The target was an HPt domain-containing protein from Aureispira, and the sequence used may represent one domain of it. The site was a mostly helical surface combining hydrophobic side chains, serines and threonines, and acidic residues.

Target sequence: MKLILDLTFIKSVCHDDQDFINEVLDTFLIEMPKDIAQMNQAVTDQDVVIIGRMAHKIKSTLQTLGLFELKELALQIEQLAKVVPPDLSILTLSKEFIKHMDGVYPNAKKLIC

Starting minibinder, 90 residues: SEEAKRKYQKFKNMALNYARELVREAGFSEEKREEAEDFIDYIEEKIDEFLEEAEESGEKNETKVKLLLANLISELFEDFKKVLEELANQ

Backbone model:
């Protein structure tokens, strides 16, 4: 699983404005752990609807920051959340996803300068 | 706040300028360029709608709004890249 951020897109949009990039990364480091905690609680509760909603929300931020393998995993979780009747493999997949996210935060911190 | 609004407008303008750069670099015929530029107008419309909704809702967390705006722009550019790829294959 590739856990290194690809800032090519955001840098291209903001013309390498480092203050802007730092603000986005700071926001990511504040907000993503909160979103992951909500997803983790939904896994504990086996609440597939909430798992799917959190996967959808998290996917957008992962795309923005170029975490494309994790984004694809979040997409798979989101798609699995729509299956009727619920496929409880979503719980295992979501736990794996949440664990991978622990490795992302140090890499994001390194990019703040 | 008024300072936050200036920052959002600056980010919006940077995104639109980048989209225009992509169109110029593509080297399309006039017809294809006009179609690509119509999508840029759509991007601007969606950004303006987001900013109006954020202001009307009274959202006070400027950091959250900035991240949500970046996410919206990223999503719009994924669609834009598909449009550019389709035009390039015609």
């Amino acid at each position: 699983m590739k856990l290194i951020l690809d800032l090519t897109f955001i840098k291209s949009v903001c013309h390498d404005d480092q203050d802007f990039i730092n603000e986005v990364l700071d926001t990511f480091l504040i907000e993503m752990p909160k979103d992951i905690a909500q997803m983790n609680q939904a896994v504990t509760d086996q609440d597939v609807v909430i798992i799917g909603r959190m996967a959808h929300k998290i996917k957008s931020t992962l795309q923005t920051l170029g975490l494309f393998e994790l984004k694809e995993l979040a997409l798979q979780i989101e798609q699995l959340a729509k299956v009727v009747p619920p496929d409880l493999s979503i719980l295992t997949l979501s736990k794996e996803f949440i664990k991978h996210m622990d490795g992302v935060y140090p890499n994001a911190k390194k990019l703040i300068c | 706040s008024e300072e936050a609004k200036r920052k959002y407008q600056k980010f919006k303008n940077m995104a639109l300028n980048y989209a225009r750069e992509l169109v110029r670099e593509a080297g399309f015929s006039e017809e294809k360029r006009e179609e690509a530029e119509d999508f840029i107008d759509y991007i601007e419309e969606k950004i303006d709608e987001f900013l109006e909704e954020a202001e009307e809702s009274g959202e006070k967390n400027e950091t959250k709004v900035k991240l949500l705006l970046a996410n919206l722009i990223s999503e719009l550019f994924e669609d834009f890249k598909k449009v550019l790829e389709e035009l390039a294959n015609q």

Binder helix 1 initially lay against target S12, V13, C14 and F20, while helix 3 ran past target E23, T27, S60, T61, T64 and F9. All structures and outcomes here were computational predictions, and none was measured in an assay. Each mutant was made from, and compared with, the best design so far, called the baseline.

## Mutant 1: E78->R

Binder E78, in helix 3, only grazed target Q63. With arginine in its place, the mutant ranked level with the baseline and was not kept. R78 rested more fully against Q63, and binder E21 gained a hydrogen bond to target H15, while binder E75 lost its bond to target S60. Position 78 apparently tolerated either charge.

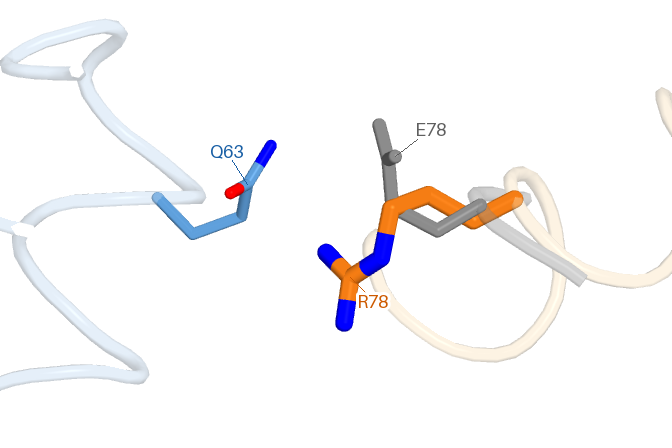
The E78->R change beside target Q63, with the old side chain in gray, the new one in orange and the target in blue. These views use one predicted model apiece and draw its polar contacts as dashes; some don't hold up in repeat predictions, and the text doesn't count them.

## Mutant 2: L67->Y

Tyrosine replaced binder L67, which lay in helix 3 against target T27 and T61. The mutant ranked higher and became the baseline. Y67 kept those neighbors, reached target F28 and E31, and hydrogen-bonded to T61. The larger ring with its polar tip probably suited this partly hydrophobic, partly polar patch, outweighing a lost salt bridge between binder K10 and target D17.

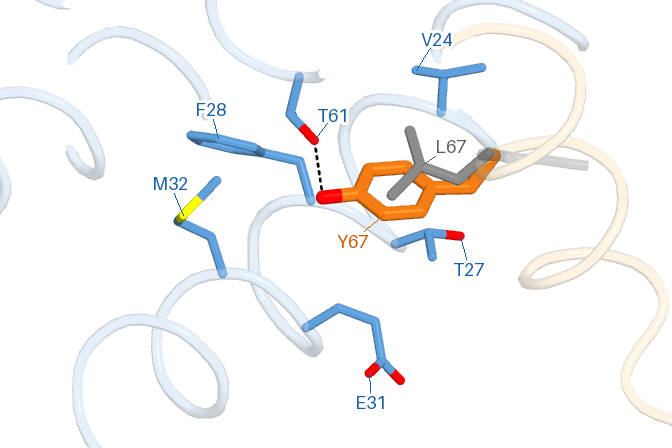
L67->Y among target T27, F28, E31 and T61.

## Mutant 3: A70->N/F77->I

Both changes fell in binder helix 3, where A70 had lightly touched target I10, V24 and T64, and F77 had leaned on target F9. The ranking hardly moved, and neither was retained. N70 made only faint contact with target V24, T27 and T64, and I77 still met F9. New contacts elsewhere, including a salt bridge from binder K7 to target E23, may have masked a cost.

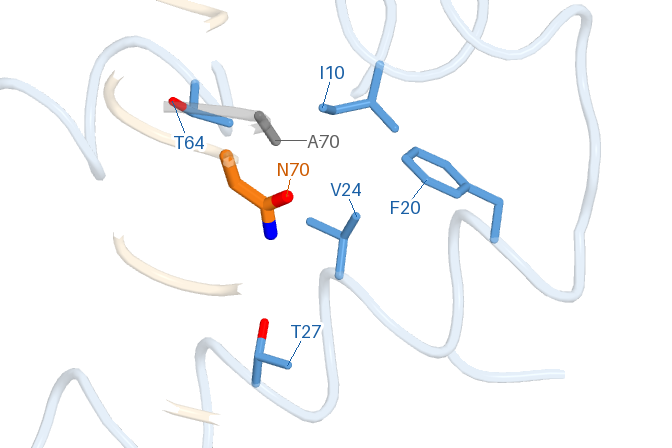
A70->N with target I10, V24, T27 and T64.

## Mutant 4: E75->T

Binder E75, a helix 3 residue hydrogen-bonded to target S60, became threonine. This mutant scored about the same as the baseline, which stayed in place. The shorter T75 lost the bond and scarcely reached S60, suggesting that the glutamate's bond had contributed little.

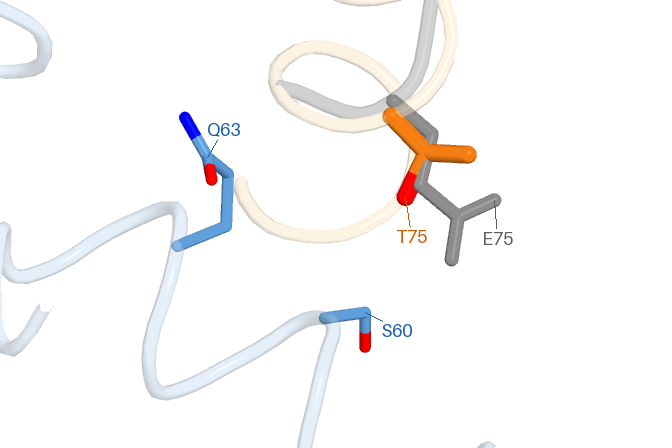
E75->T near target S60 and Q63.

## Mutant 5: Y18->F/N71->F

Phenylalanine replaced both binder Y18, which lay in helix 1 against target S12 and V13, and binder N71, which hydrogen-bonded from helix 3 to target S60, T61 and T64. The mutant ranked far lower and was discarded. It could not be placed reliably on the target, so its contacts were unknown. Removing the asparagine's polar amide was a plausible cause, although neither change was tested alone.

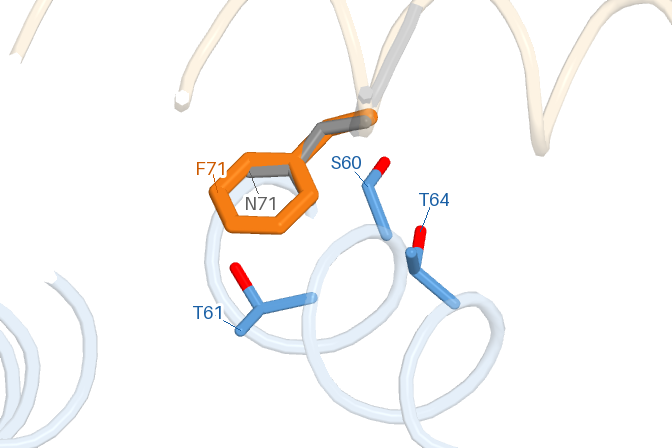
N71->F with target S60, T61 and T64.

## Mutant 6: A15->R

In binder helix 1, A15 had just brushed target V13 before being changed to arginine. The result scored far below the baseline and was dropped. No dependable arrangement of the complex emerged. A long, charged side chain may have found no room beside the valine, so even a residue with little contact might need to stay small.

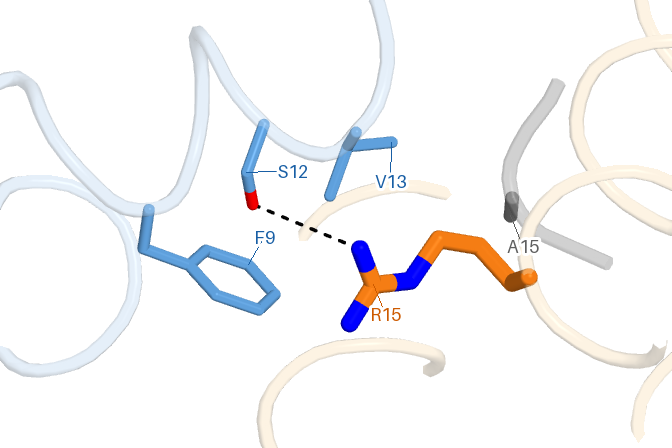
A15->R near target F9, S12 and V13.

## Mutant 7: F11->Y/Y67->S

This pair added a hydroxyl to binder F11, which sat in helix 1 against target V13 and F20, and removed the ring of binder Y67, which spanned target T27, F28, E31 and T61. It ranked lower and was rejected. Y11 kept F20 and hydrogen-bonded to target E23 but left V13, while S67 retained only T27. Lost packing at either position could have explained the decline.

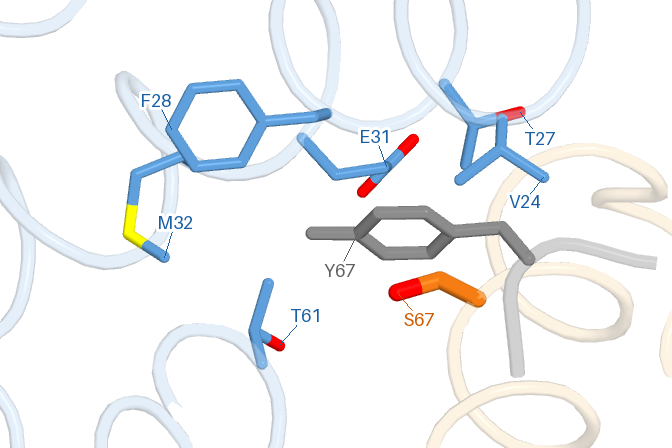
Y67->S among target T27, F28, E31 and T61.

## Mutant 8: T63->K

Lysine replaced binder T63, a helix 3 residue that touched target E23 in the baseline. The mutant scored far above that design and took its place. K63 only skimmed target E23 and T27, though neighboring binder K64 formed a salt bridge with target E31. Added positive charge may have suited this acidic stretch, but the contacts did not explain so large a gain.

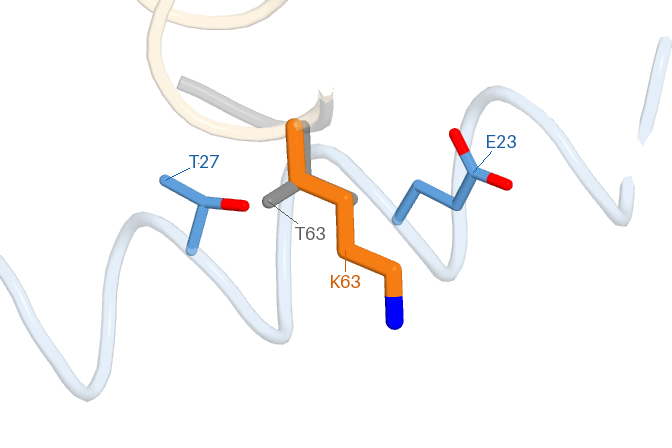
T63->K beside target E23 and T27.

## Mutant 9: A54->V/E75->D

Binder A54, in helix 2, had no lasting contact with the target, and binder E75 by now only grazed target H56 and S60. Changed to valine and aspartate respectively, they gave a higher-ranking mutant, and both changes entered the baseline.

V54 also lacked stable target contact, whereas D75 hydrogen-bonded to target S60 and Q63. Binder S74 gained a bond to Q63 as binder E78 lost one, and the salt bridge from binder K64 disappeared. The shorter acid probably fitted this polar patch better, but its effect was not separated from the valine's.

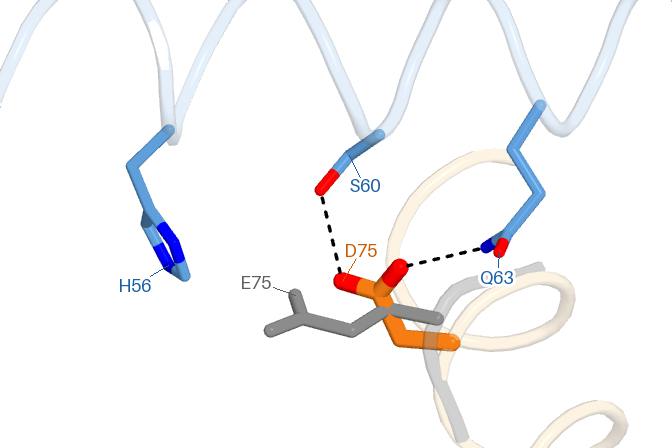
E75->D with target H56, S60 and Q63.

## Mutant 10: F11->L/K63->G

Leucine replaced binder F11, which contacted target V13 and F20, and glycine replaced binder K63, then resting against target E23. The mutant ranked alongside the baseline and was not adopted. L11 met target C14 and F20, the G63 backbone hydrogen-bonded to target T27, and binder Y67 and N71 gained hydrogen bonds. These contacts may have compensated for the lost ring and charge.

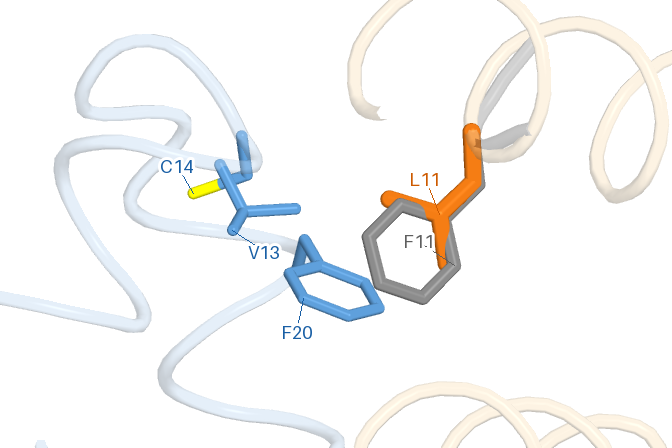
F11->L near target V13, C14 and F20.

## Mutant 11: A70->L/E78->Y

Larger side chains replaced binder A70, at the edge of contact with target I10 and T64, and binder E78, which lay against target Q63. No clear difference in rank followed, so the baseline stood. L70 nestled against target I10, V24 and T64, and Y78 stayed on Q63. However, binder F11, M14 and K66 lost contact with target V13, H15 and F20, respectively. Filling one space seemed to loosen the fit elsewhere.

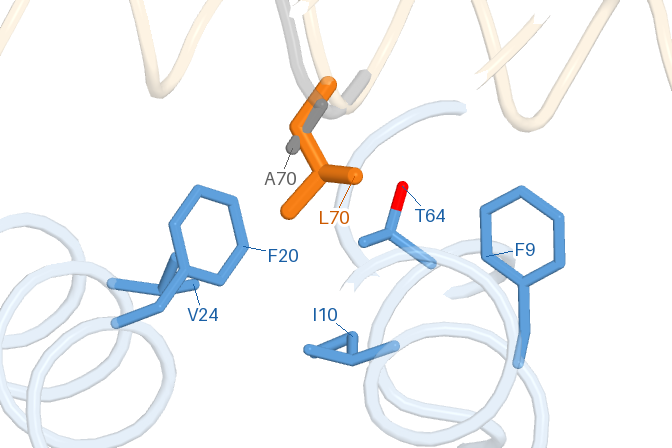
A70->L among target I10, V24 and T64.

## Mutant 12: F11->M/N71->E

Methionine took the place of binder F11 against target V13 and F20. Glutamate replaced binder N71, which touched target S60 and hydrogen-bonded to target T61 and T64. Together they scored far below the baseline and were set aside. M11 kept only F20, E71 kept only T61, and binder Y18 lost V13. Both helices appeared to suffer, though this mutant alone could not apportion the cost.

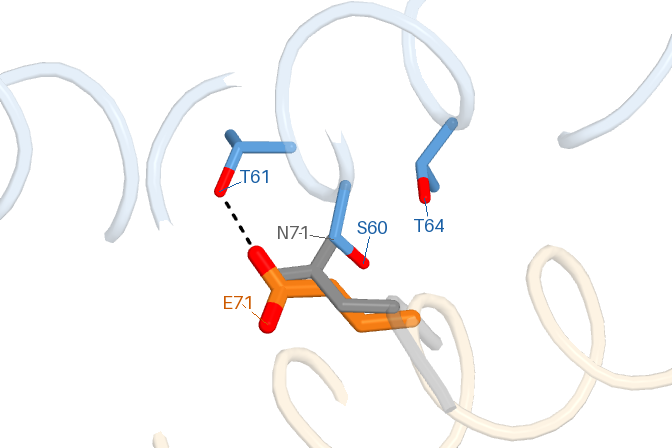
The N71->E change of the double mutant, with target S60, T61 and T64.

## Mutant 13: N71->E

Here glutamate was introduced alone at binder N71, the partner of target S60, T61 and T64. The mutant ranked lower, though less severely than the preceding pair, and was not kept. E71 again hydrogen-bonded to T61 but lost S60 and T64. An asparagine side chain both donates and accepts hydrogen bonds, which probably suited these clustered hydroxyls better than a longer, charged group that only accepts them.

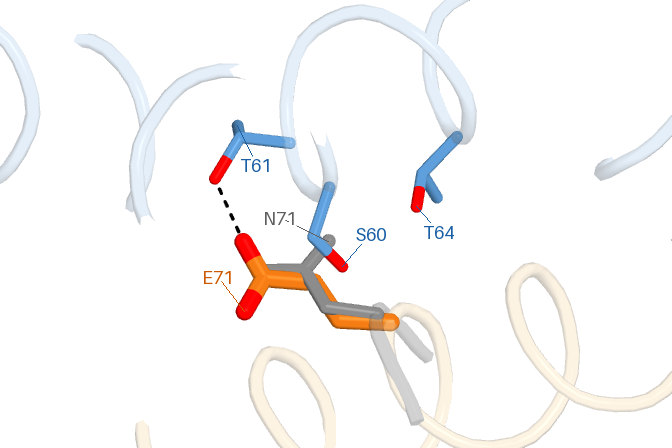
N71->E alone, with target S60, T61 and T64.

## Mutant 14: Y67->L

Binder Y67, lying across target T27, F28, E31 and T61, was returned to the original leucine. This reversal ranked far lower, and tyrosine stayed. L67 reached only T27, and binder S74 lost its hydrogen bond to target T64. Together with mutant 2, this suggested that the ring's broad coverage helped seat helix 3. Packing was the likelier explanation, since Y67 made no hydrogen bond to the target in this baseline.

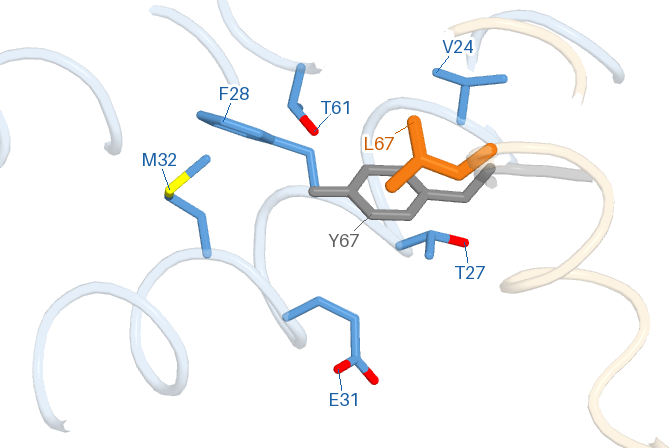
Y67->L among target T27, F28, E31 and T61.

## Mutant 15: F77->V

Valine replaced binder F77, whose ring met target F9. The mutant scored below the baseline and was not carried forward. V77 still touched F9, but presumably offered less surface, and valine is also less favorable in helices. The somewhat larger isoleucine had been tolerated in mutant 3, albeit with a second change, so a ring might not have been essential.

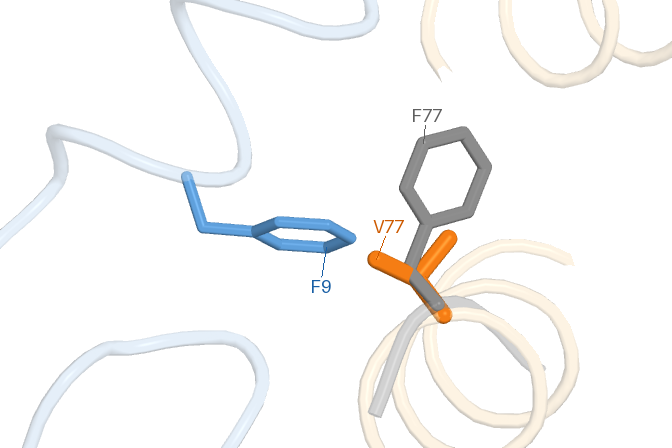
F77->V beside target F9.

## Mutant 16: F11->M

Binder F11, set against target V13 and F20, was changed to methionine on its own. The mutant ranked lower, leaving the baseline unchanged. M11 held F20 but lost V13, probably because the flexible chain covered this patch less fully. Leucine had also lost V13 in mutant 10, but had gained target C14 and come with another change. Each half of mutant 12 thus carried its own cost.

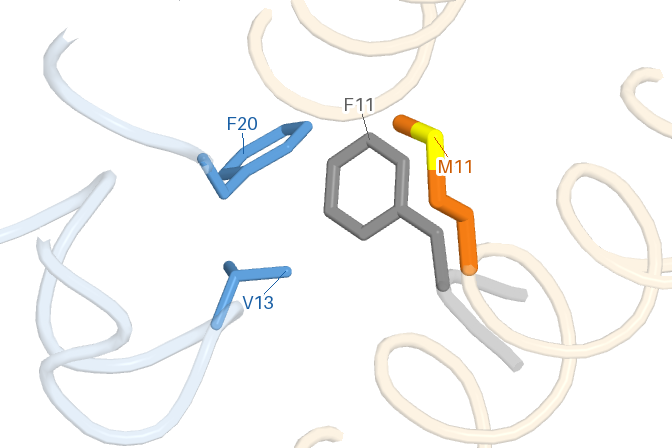
F11->M near target V13 and F20.

## What the predictions favored

The best design was mutant 9, carrying A54->V/T63->K/L67->Y/E75->D. It ranked far higher than the start, and its interface was predicted with confidence.

Final sequence: SEEAKRKYQKFKNMALNYARELVREAGFSEEKREEAEDFIDYIEEKIDEFLEEVEESGEKNEKKVKYLLANLISDLFEDFKKVLEELANQ

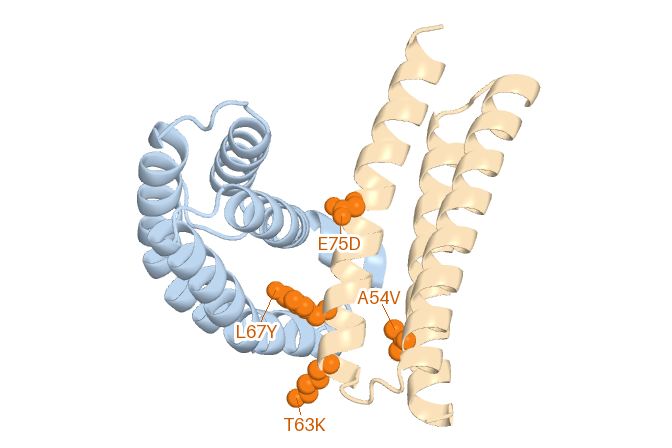
The whole final complex, with the target in pale blue, the binder in pale orange and side chains that differ from the start as orange spheres.

The predictions favored an interface centered on binder helix 3, with tyrosine at 67 spanning target T27, F28, E31 and T61, and asparagine at 71 hydrogen-bonding to target T61 and T64. Bulky hydrophobic side chains suited binder position 77, against target F9, and position 11 in helix 1, against target V13 and F20.

Near target E23, lysine was strongly preferred to threonine at binder position 63, although glycine matched it when paired with F11->L. Aspartate at binder position 75, facing target S60 and Q63, was favored in the company of A54->V. Binder positions 70 and 78 accepted other side chains without clear benefit in the mutants tried.

The predictions argued against shrinking binder Y67, placing glutamate at 71, or substituting methionine at 11 or valine at 77. They also weighed heavily against arginine at 15 and the combination of phenylalanines at 18 and 71.